# Side-chain requirements of a minibinder for a *Saccharopolyspora* phosphohistidine phosphatase

A protein surface that mixes hydrophobic side chains, exposed backbone and charged groups poses a problem of compensation: a binder gains by covering nonpolar atoms, but pays for each polar group that it takes out of water and leaves without a partner. The site studied here, formed by helices and loops of a phosphohistidine phosphatase from *Saccharopolyspora*, was such a surface.

Target sequence: MTGKNRTLIVCRHAKADRPDGGSDFERPLAARGRKDAPVAGKWMRNNAPGVELVVCSPALRAKQTWELLGAELASAPTVRYEQDVYDATTGDLLAVVNGLPEIVRTVLLVGHNPGFEGLVSLLTRRTHEMRTAAVAVLSGPGDWSEITPGWAELVGSTVPRG

Starting sequence of the 69-residue minibinder: MKLTERQKEIVAFGLYLIEEALRKGYESEIEAIARFFDFAKSLGEIKFAKRANRILSRLYKELEKRRRR

The two are predicted to dock like this:
């Protein structure tokens, strides 16, 4: 159990629709989002380490983003839907990261702004915009429980468009 | 719960930073979290800061919801 680098892949959900009368939680992806999410998955297959665990907001738009993105990956990771990722502040997300199981080395988070953009900015100490479907690949040393602001280098990113 | 003097200082600073972040808006939250952990690190209390962050983040979220128009 040597303390090697961890990879945190951060994905903001793809473009969502705004249907009349529906709850925010149940907003589905828009057509553009359904085209973009597979492109994010194809990019990740070619440009990021293999994902072992997905921690995804239970909101419909995040679930749909994960499902479309995940269909393009080379292998099927374990998926956990985590309420604490929905409507999360940046501080909430840091706490989620600190609680990740130490046995996994590569984790994908799927969720929402402004918290997700804030998390990437906090962990790299650089302002990073996270547009819908954007993927940021963060790498840093040590255990998940030891991650603090400034932990990561941004080693890859994309704003996929299909 | 018994807190050391250093831990009390960290909590007090965290509460101050929450007030500042609520007043200044979303971008100041990122800076507030970074400053909170930098302060805790300078006191050798990163482990406590991670535990405190769980509570302070819930408080911030609750207060932010109440300030929305």
């Amino acid at each position: 159990m040597t303390g090697k680098n961890r990879t945190l892949i951060v994905c903001r959900h793809a473009k969502a629709d705004r249907p009349d009368g529906g709850s925010d939680f149940e907003r589905p992806l828009a057509a553009r989002g359904r085209k973009d999410a597979p492109v994010a998955g194809k990019w990740m297959r070619n440009n990021a380490p293999g994902v072992e665990l997905v921690v995804c907001s239970p909101a419909l738009r995040a679930k749909q983003t994960w499902e479309l993105l995940g269909a393009e990956l080379a292998s099927a990771p374990t998926v956990r839907y985590e309420q604490d990722v929905y409507d999360a502040t940046t501080g909430d997300l840091l706490a989620v990261v600190n609680g990740l199981p130490e046995i996994v080395r590569t984790v994908l988070l799927v969720g929402h702004n402004p918290g997700f953009e804030g998390l990437v900015s906090l962990l790299t100490r650089r302002t990073h915009e996270m547009r819908t479907a954007a993927v940021a690949v963060l790498s840093g040393p040590g255990d998940w429980s030891e991650i603090t602001p400034g932990w990561a280098e941004l080693v890859g990113s994309t704003v996929p468009r299909g | 719960m018994k807190l050391t003097e250093r831990q009390k200082e960290i909590v007090a600073f965290g509460l101050y930073l929450i007030e500042e972040a609520l007043r200044k808006g979303y971008e100041s939250e990122i800076e507030a979290i970074a400053r909170f952990f930098d302060f805790a690190k300078s006191l050798g209390e990163i482990k406590f800061a991670k535990r405190a962050n769980r509570i302070l983040s819930r408080l911030y979220k609750e207060l932010e919801k109440r300030r929305r128009r």

All structures and effects on binding described here came from computational prediction, and none was measured at the bench.

The binder faced the target with its second and third helices. Each mutant was compared with the parent sequence, meaning the best design available at that point, and its mutations were carried forward only where stated. All mutations were made in the binder.

## 1. D38T

D38, on helix 2, formed a salt bridge with target R125. In the D38T variant, predicted recognition of the target was poorer. Threonine found no lasting contact, which suggested that a short, neutral side chain could not stand in for a carboxylate opposite the arginine.

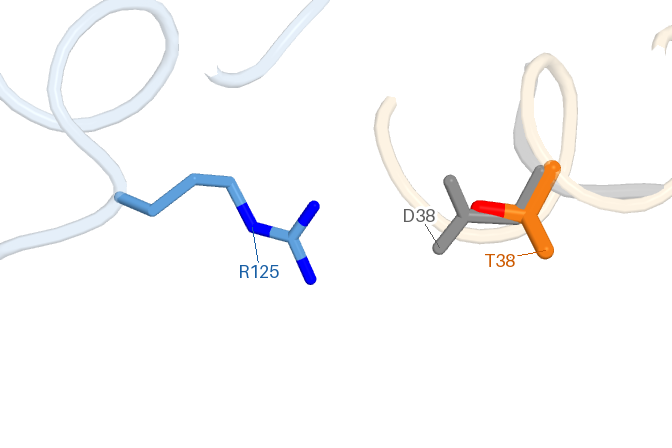
Binder mutation D38T beside target R125, with the old side chain in gray, the new one in orange and the target residue in blue. Dashes in these pictures mark polar contacts in a single prediction; a bond that most other predictions lack is treated as absent in the text.

## 2. N53L

N53, on helix 3, was hydrogen-bonded to the backbone of target G91. With N53L in place, modelled binding fell. Leucine rested against G91 but had no polar group to keep the bond, and binder E29 also lost its hydrogen bonds to the backbone of target T90 and G91. New salt bridges from binder R54 and R58 to target D84 and D92, respectively, apparently did not repay these losses.

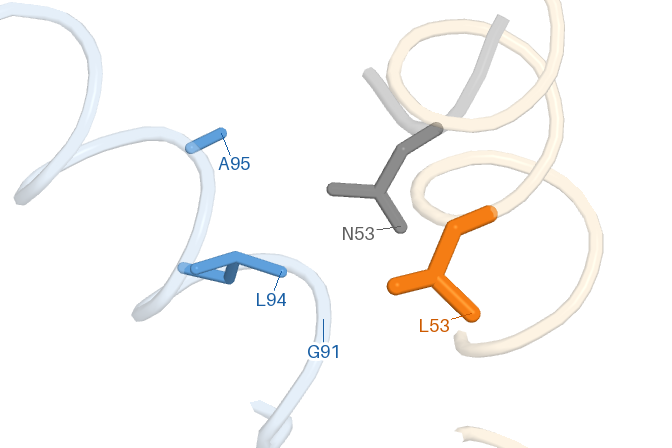
Binder mutation N53L with target G91, L94 and A95.

## 3. S57D and R68N

On helix 3, S57 lay against target G91 and D92, whereas R68 had no persistent partner on the target. The double mutant was predicted to bind far more loosely than the parent sequence. D57 hydrogen-bonded to target T89 and the G91 backbone, and N68 remained unengaged, but binder E29 again lost its backbone bonds. A carboxylate placed near target D92 may have been repelled, although the two mutations were not tested separately.

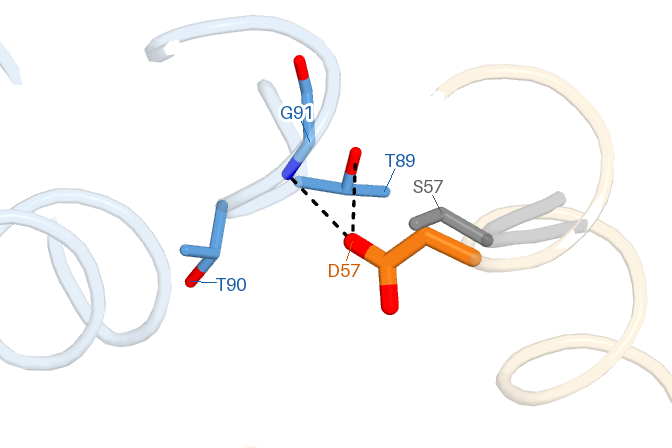
Binder mutation S57D with target T89, T90 and G91, the old binder superimposed on the new pose.

## 4. I46T and E64R

These helix 3 residues were peripheral, I46 grazing target T148 and E64 grazing target T89. Together, the mutations appeared beneficial to predicted binding, and the mutant became the parent sequence.

The new side chains touched the same residues just as lightly, while binder E29 lost its bond to target G91 and binder K65 its salt bridge with target D87. The contacts therefore did not explain the gain. A more positive binder might have suited the acidic stretch around target D87 and D92, but neither mutation could be credited alone.

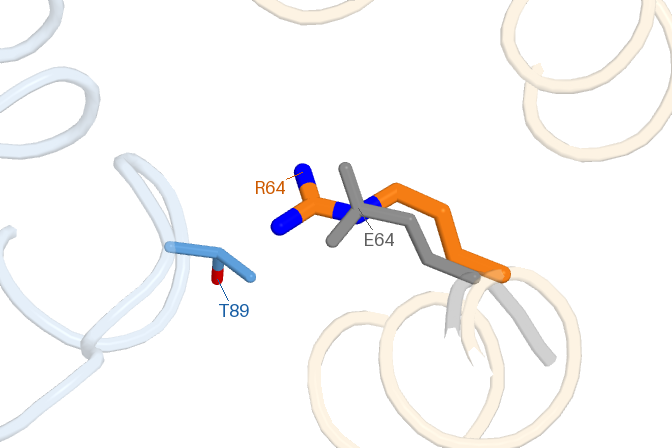
Binder mutation E64R beside target T89.

## 5. N53H and R58K

N53 held the backbone of target G91, and R58, further along helix 3, brushed target D92. The N53H/R58K mutant was expected to bind far less avidly than the parent sequence. Histidine kept a hydrogen bond to that backbone and pressed against target G91 and L94, while K58 made no regular contact. The ring may have fitted poorly, or the arginine may have mattered more than its light contact implied.

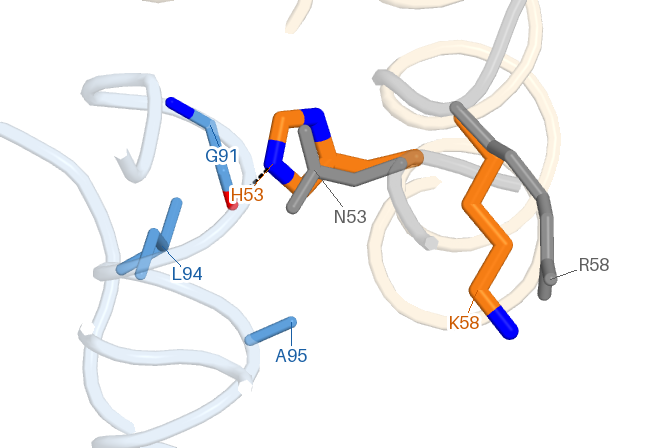
Binder mutations N53H and R58K with target G91, L94 and A95.

## 6. R64Y

The recently introduced R64 made only glancing contact with target T89. In the R64Y variant, computed recognition of the target was poorer. Tyrosine did not engage the target, although binder E29 gained contacts with target T89, T90 and G91. The preference for arginine was consistent with a useful positive charge, but did not establish that E64R had caused the earlier gain.

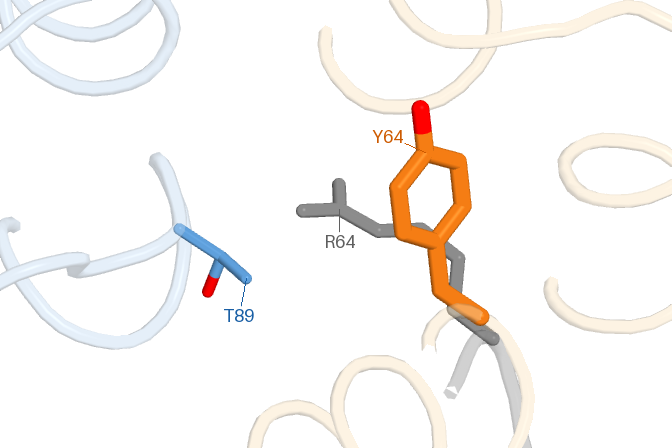
Binder mutation R64Y beside target T89.

## 7. A34V

A34, on helix 2, sat just within reach of target L122, R125 and P149. With A34V in place, predicted binding fell. Valine still only skimmed L122 and P149, so its extra carbons bought little packing. Its branched side chain, less suited to a helix than that of alanine, may have added a cost.

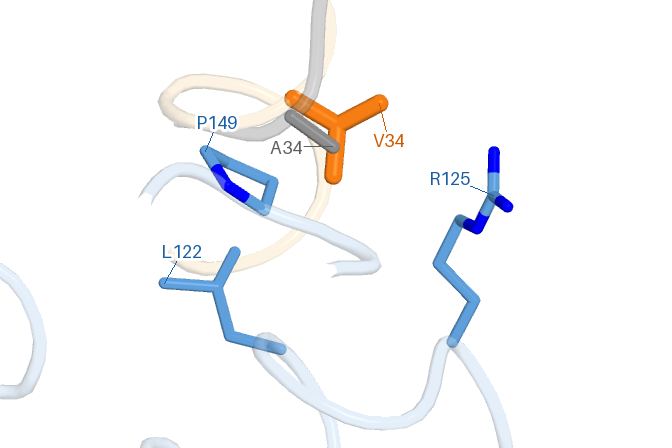
Binder mutation A34V with target L122, R125 and P149.

## 8. A34Y

The same alanine, in light contact with target L122, R125 and P149, was next replaced by tyrosine. This mutant was modelled as a looser binder than the parent sequence. Yet the ring lay against all three residues, and the tyrosine hydrogen-bonded to the backbone of target S121. These contacts did not account for the result, although both substitutions pointed to a preference for a small residue here.

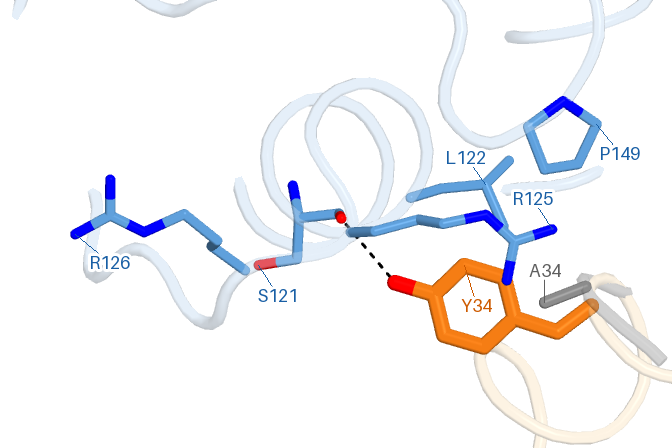
Binder mutation A34Y with target S121, L122, R125, R126 and P149.

## 9. I30P

I30, early in helix 2, rested on target G118 and L122. I30P appeared beneficial to computed binding and was carried forward.

Proline settled against target T90 and G118, and the neighboring binder residue E29 gained hydrogen bonds to target T90 and the G91 backbone. In exchange, binder Y26 lost its bonds to the backbone of target P114 and G118. Proline usually disrupts the middle of a helix but is often tolerated in the first turn, and its compact ring plausibly let this end of the helix sit closer to T90.

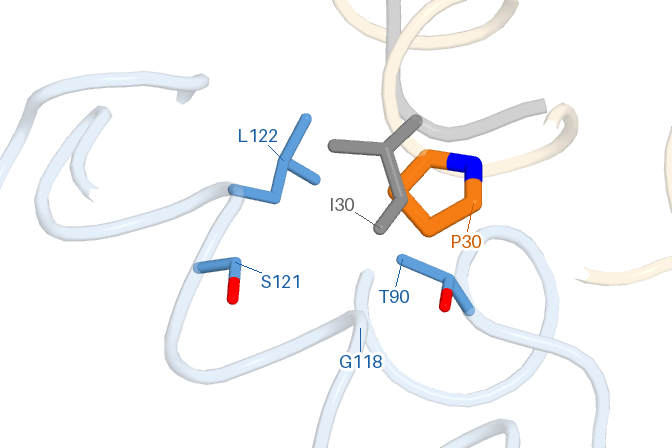
Binder mutation I30P with target T90, G118, S121 and L122.

## 10. N53L

N53L was repeated in the parent sequence that now carried P30, T46 and R64, where N53 still bonded to the backbone of target G91. In this variant, predicted recognition was much poorer. Leucine contacted target L94 instead, and binder E29 lost a hydrogen bond to target T90. In both backgrounds, hydrophobic contact seemed an inadequate substitute for the asparagine's bond.

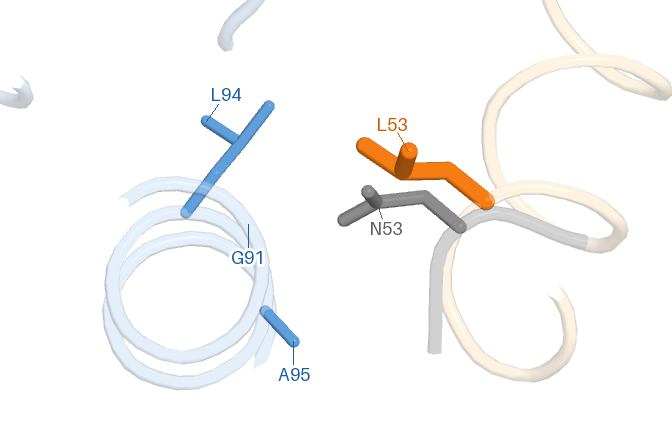
Binder mutation N53L shown against target G91, L94 and A95.

## 11. D38S and R64H

D38 was paired with target R125, while R64 lightly touched target D87 and T89. With D38S and R64H in place, modelled binding fell sharply. Neither new residue maintained contact, and the binder shifted on the target. Loss of the salt bridge probably contributed, given the result for D38T, but the share due to each mutation was unresolved.

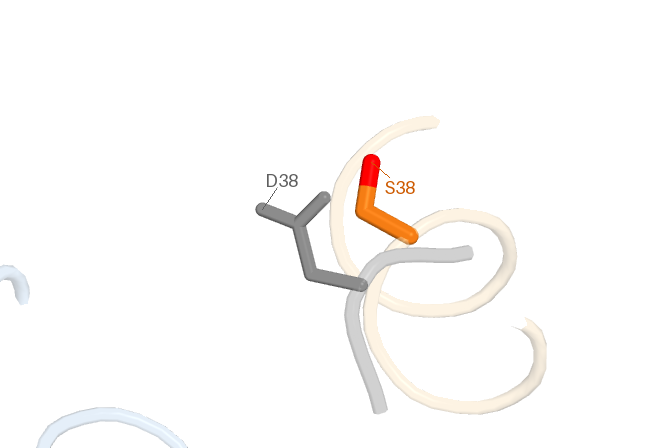
Binder mutation D38S, with the old binder superimposed on the new pose and no target residue near enough to be drawn.

## 12. P30N

P30 lay against target T90 and G118. The P30N mutant was predicted to bind much more loosely than the parent sequence. Asparagine formed hydrogen bonds to T90 and the G118 backbone, while binder E29 lost a bond to T90. The amide may have competed with E29 for that partner, or cost more to remove from water than its new bonds returned.

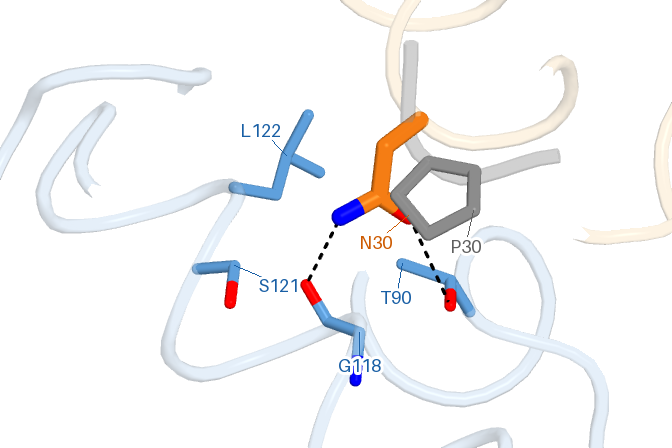
Binder mutation P30N with target T90, G118, S121 and L122.

## 13. F37Y and D38M

On helix 2, F37 covered target L94, T148 and P149, and D38 formed the salt bridge with target R125. The paired mutations appeared severely detrimental to predicted binding. The mutant could not be placed reliably on the target, so no new contacts could be assigned. Adding a hydroxyl at a largely nonpolar patch while removing the adjacent charge pair may have disturbed two anchors at once.

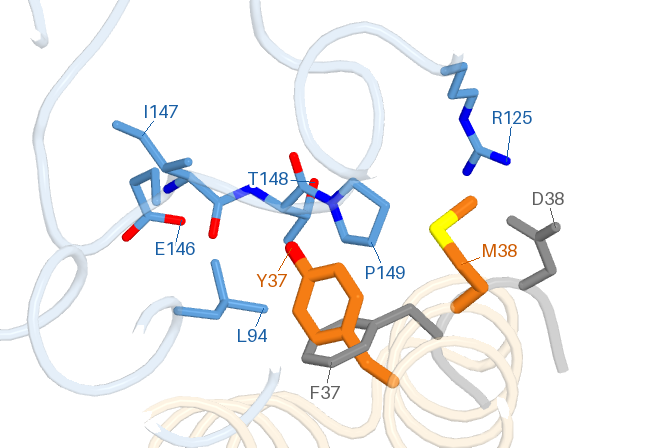
Binder mutations F37Y and D38M, superimposed on the parent's pose, with target L94, R125, T148 and P149 among the residues drawn.

## 14. K50I

In the current parent sequence, K50 on helix 3 bonded to the backbone of target S145 and formed a salt bridge with target E146. The K50I mutant was expected to bind more avidly, and it became the new parent sequence.

Isoleucine nestled against target N98, E146 and T148. Both polar interactions of the lysine were lost, as was the salt bridge between binder K61 and target D92. Exposed salt bridges often contribute little net energy, so a less flexible, nonpolar side chain may have gained more by covering the carbon atoms of these polar residues.

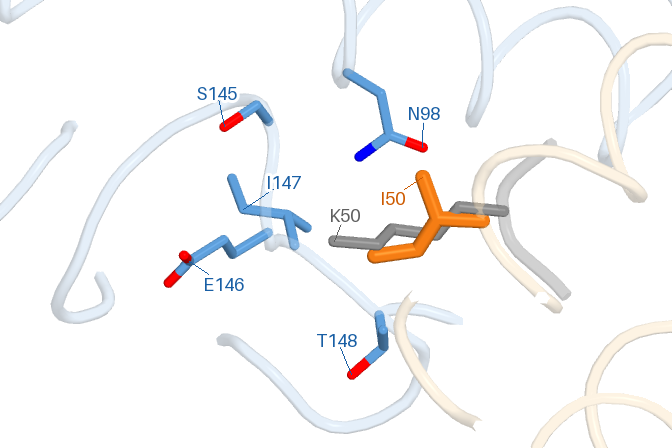
Binder mutation K50I with target N98, S145, E146, I147 and T148.

## 15. P30V and S57A

P30 contacted target T90 and G118, and S57 contacted target G91 and D92. In the P30V/S57A variant, predicted recognition was essentially intact, and the parent sequence was retained. Valine lay on target G118 and L122, alanine kept the G91 contact, and binder K61 regained its salt bridge with D92. Either both mutations were tolerated or their effects cancelled.

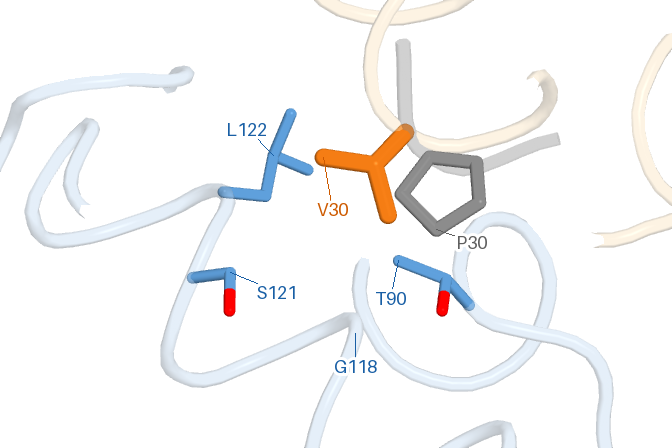
Mutation P30V of the double mutant with target T90, G118, S121 and L122.

## 16. P30V

The proline facing target T90 and G118 was then changed to valine alone. With P30V in place, computed binding stayed about level, and proline was kept. Valine contacted target G118, S121 and L122, suggesting that a compact nonpolar side chain mattered more than the proline ring itself. Comparison with the preceding mutant also implied that S57A had little effect alongside V30.

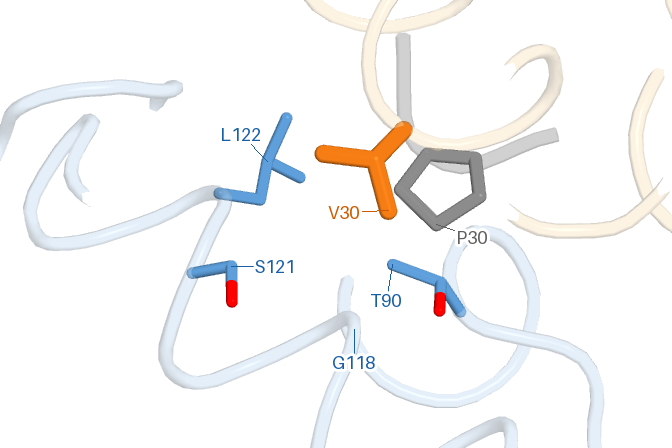
The single binder mutation P30V with target T90, G118, S121 and L122.

## 17. E29A and F37L

On helix 2, E29 lay against target T89 and T90, with hydrogen bonds to T90 and to the backbone of T90 and G91, while F37 covered target L94, T148 and P149. The double mutant was predicted to bind more loosely than the parent sequence. A29 lost hold of the target and L37 retained only P149, although binder S28 picked up hydrogen bonds to target T90. Both smaller side chains gave up contacts, so either could have caused the decline.

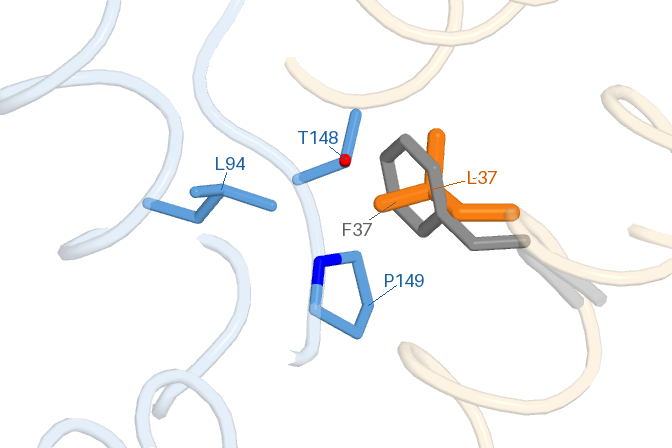
Binder mutation F37L with target L94, T148 and P149.

## The resulting design and the preferences of the site

The best design was mutant 14, which combined I30P, I46T, K50I and E64R. It was predicted to bind far better than the starting sequence, and its interface was modelled with confidence.

Final sequence: MKLTERQKEIVAFGLYLIEEALRKGYESEPEAIARFFDFAKSLGETKFAIRANRILSRLYKELRKRRRR

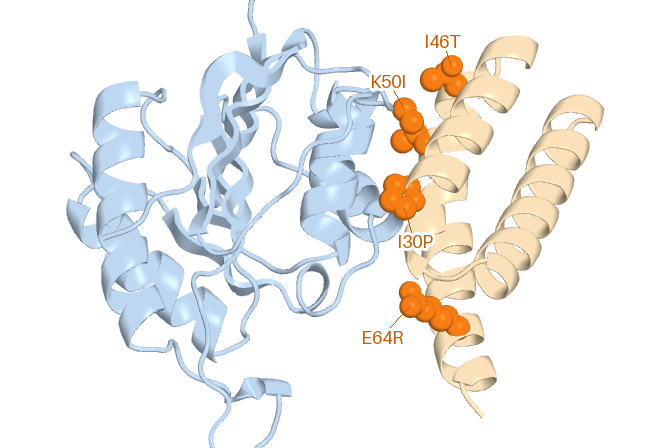
The whole final complex, with the target in pale blue, the binder in pale orange and the side chains that differ from the start as orange spheres.

On helix 2, the predictions favored a compact nonpolar residue, proline or valine, at position 30, alanine at 34, and aspartate at 38 opposite target R125. They also favored keeping E29 against target T90 and G91 and F37 on the patch formed by target L94, T148 and P149, although neither was mutated alone. Binder Y26 and I33 supplied further packing but were never varied.

On helix 3, the predictions favored isoleucine over lysine at position 50, asparagine at 53 for the backbone of target G91, and a small neutral residue at 57. T46 and R64 were favored as a pair, and the unvaried Y60 and K61 covered target T89.

The changes to avoid, on these predictions, were a polar amide at binder position 30, added bulk at 34, loss of the carboxylate at 38, leucine at 53 and, less certainly, an acid at 57 near target D92. Additional contacts alone were an unreliable guide: the modelled site favored compact side chains where the helices came close, with polar partners preserved for target G91 and R125.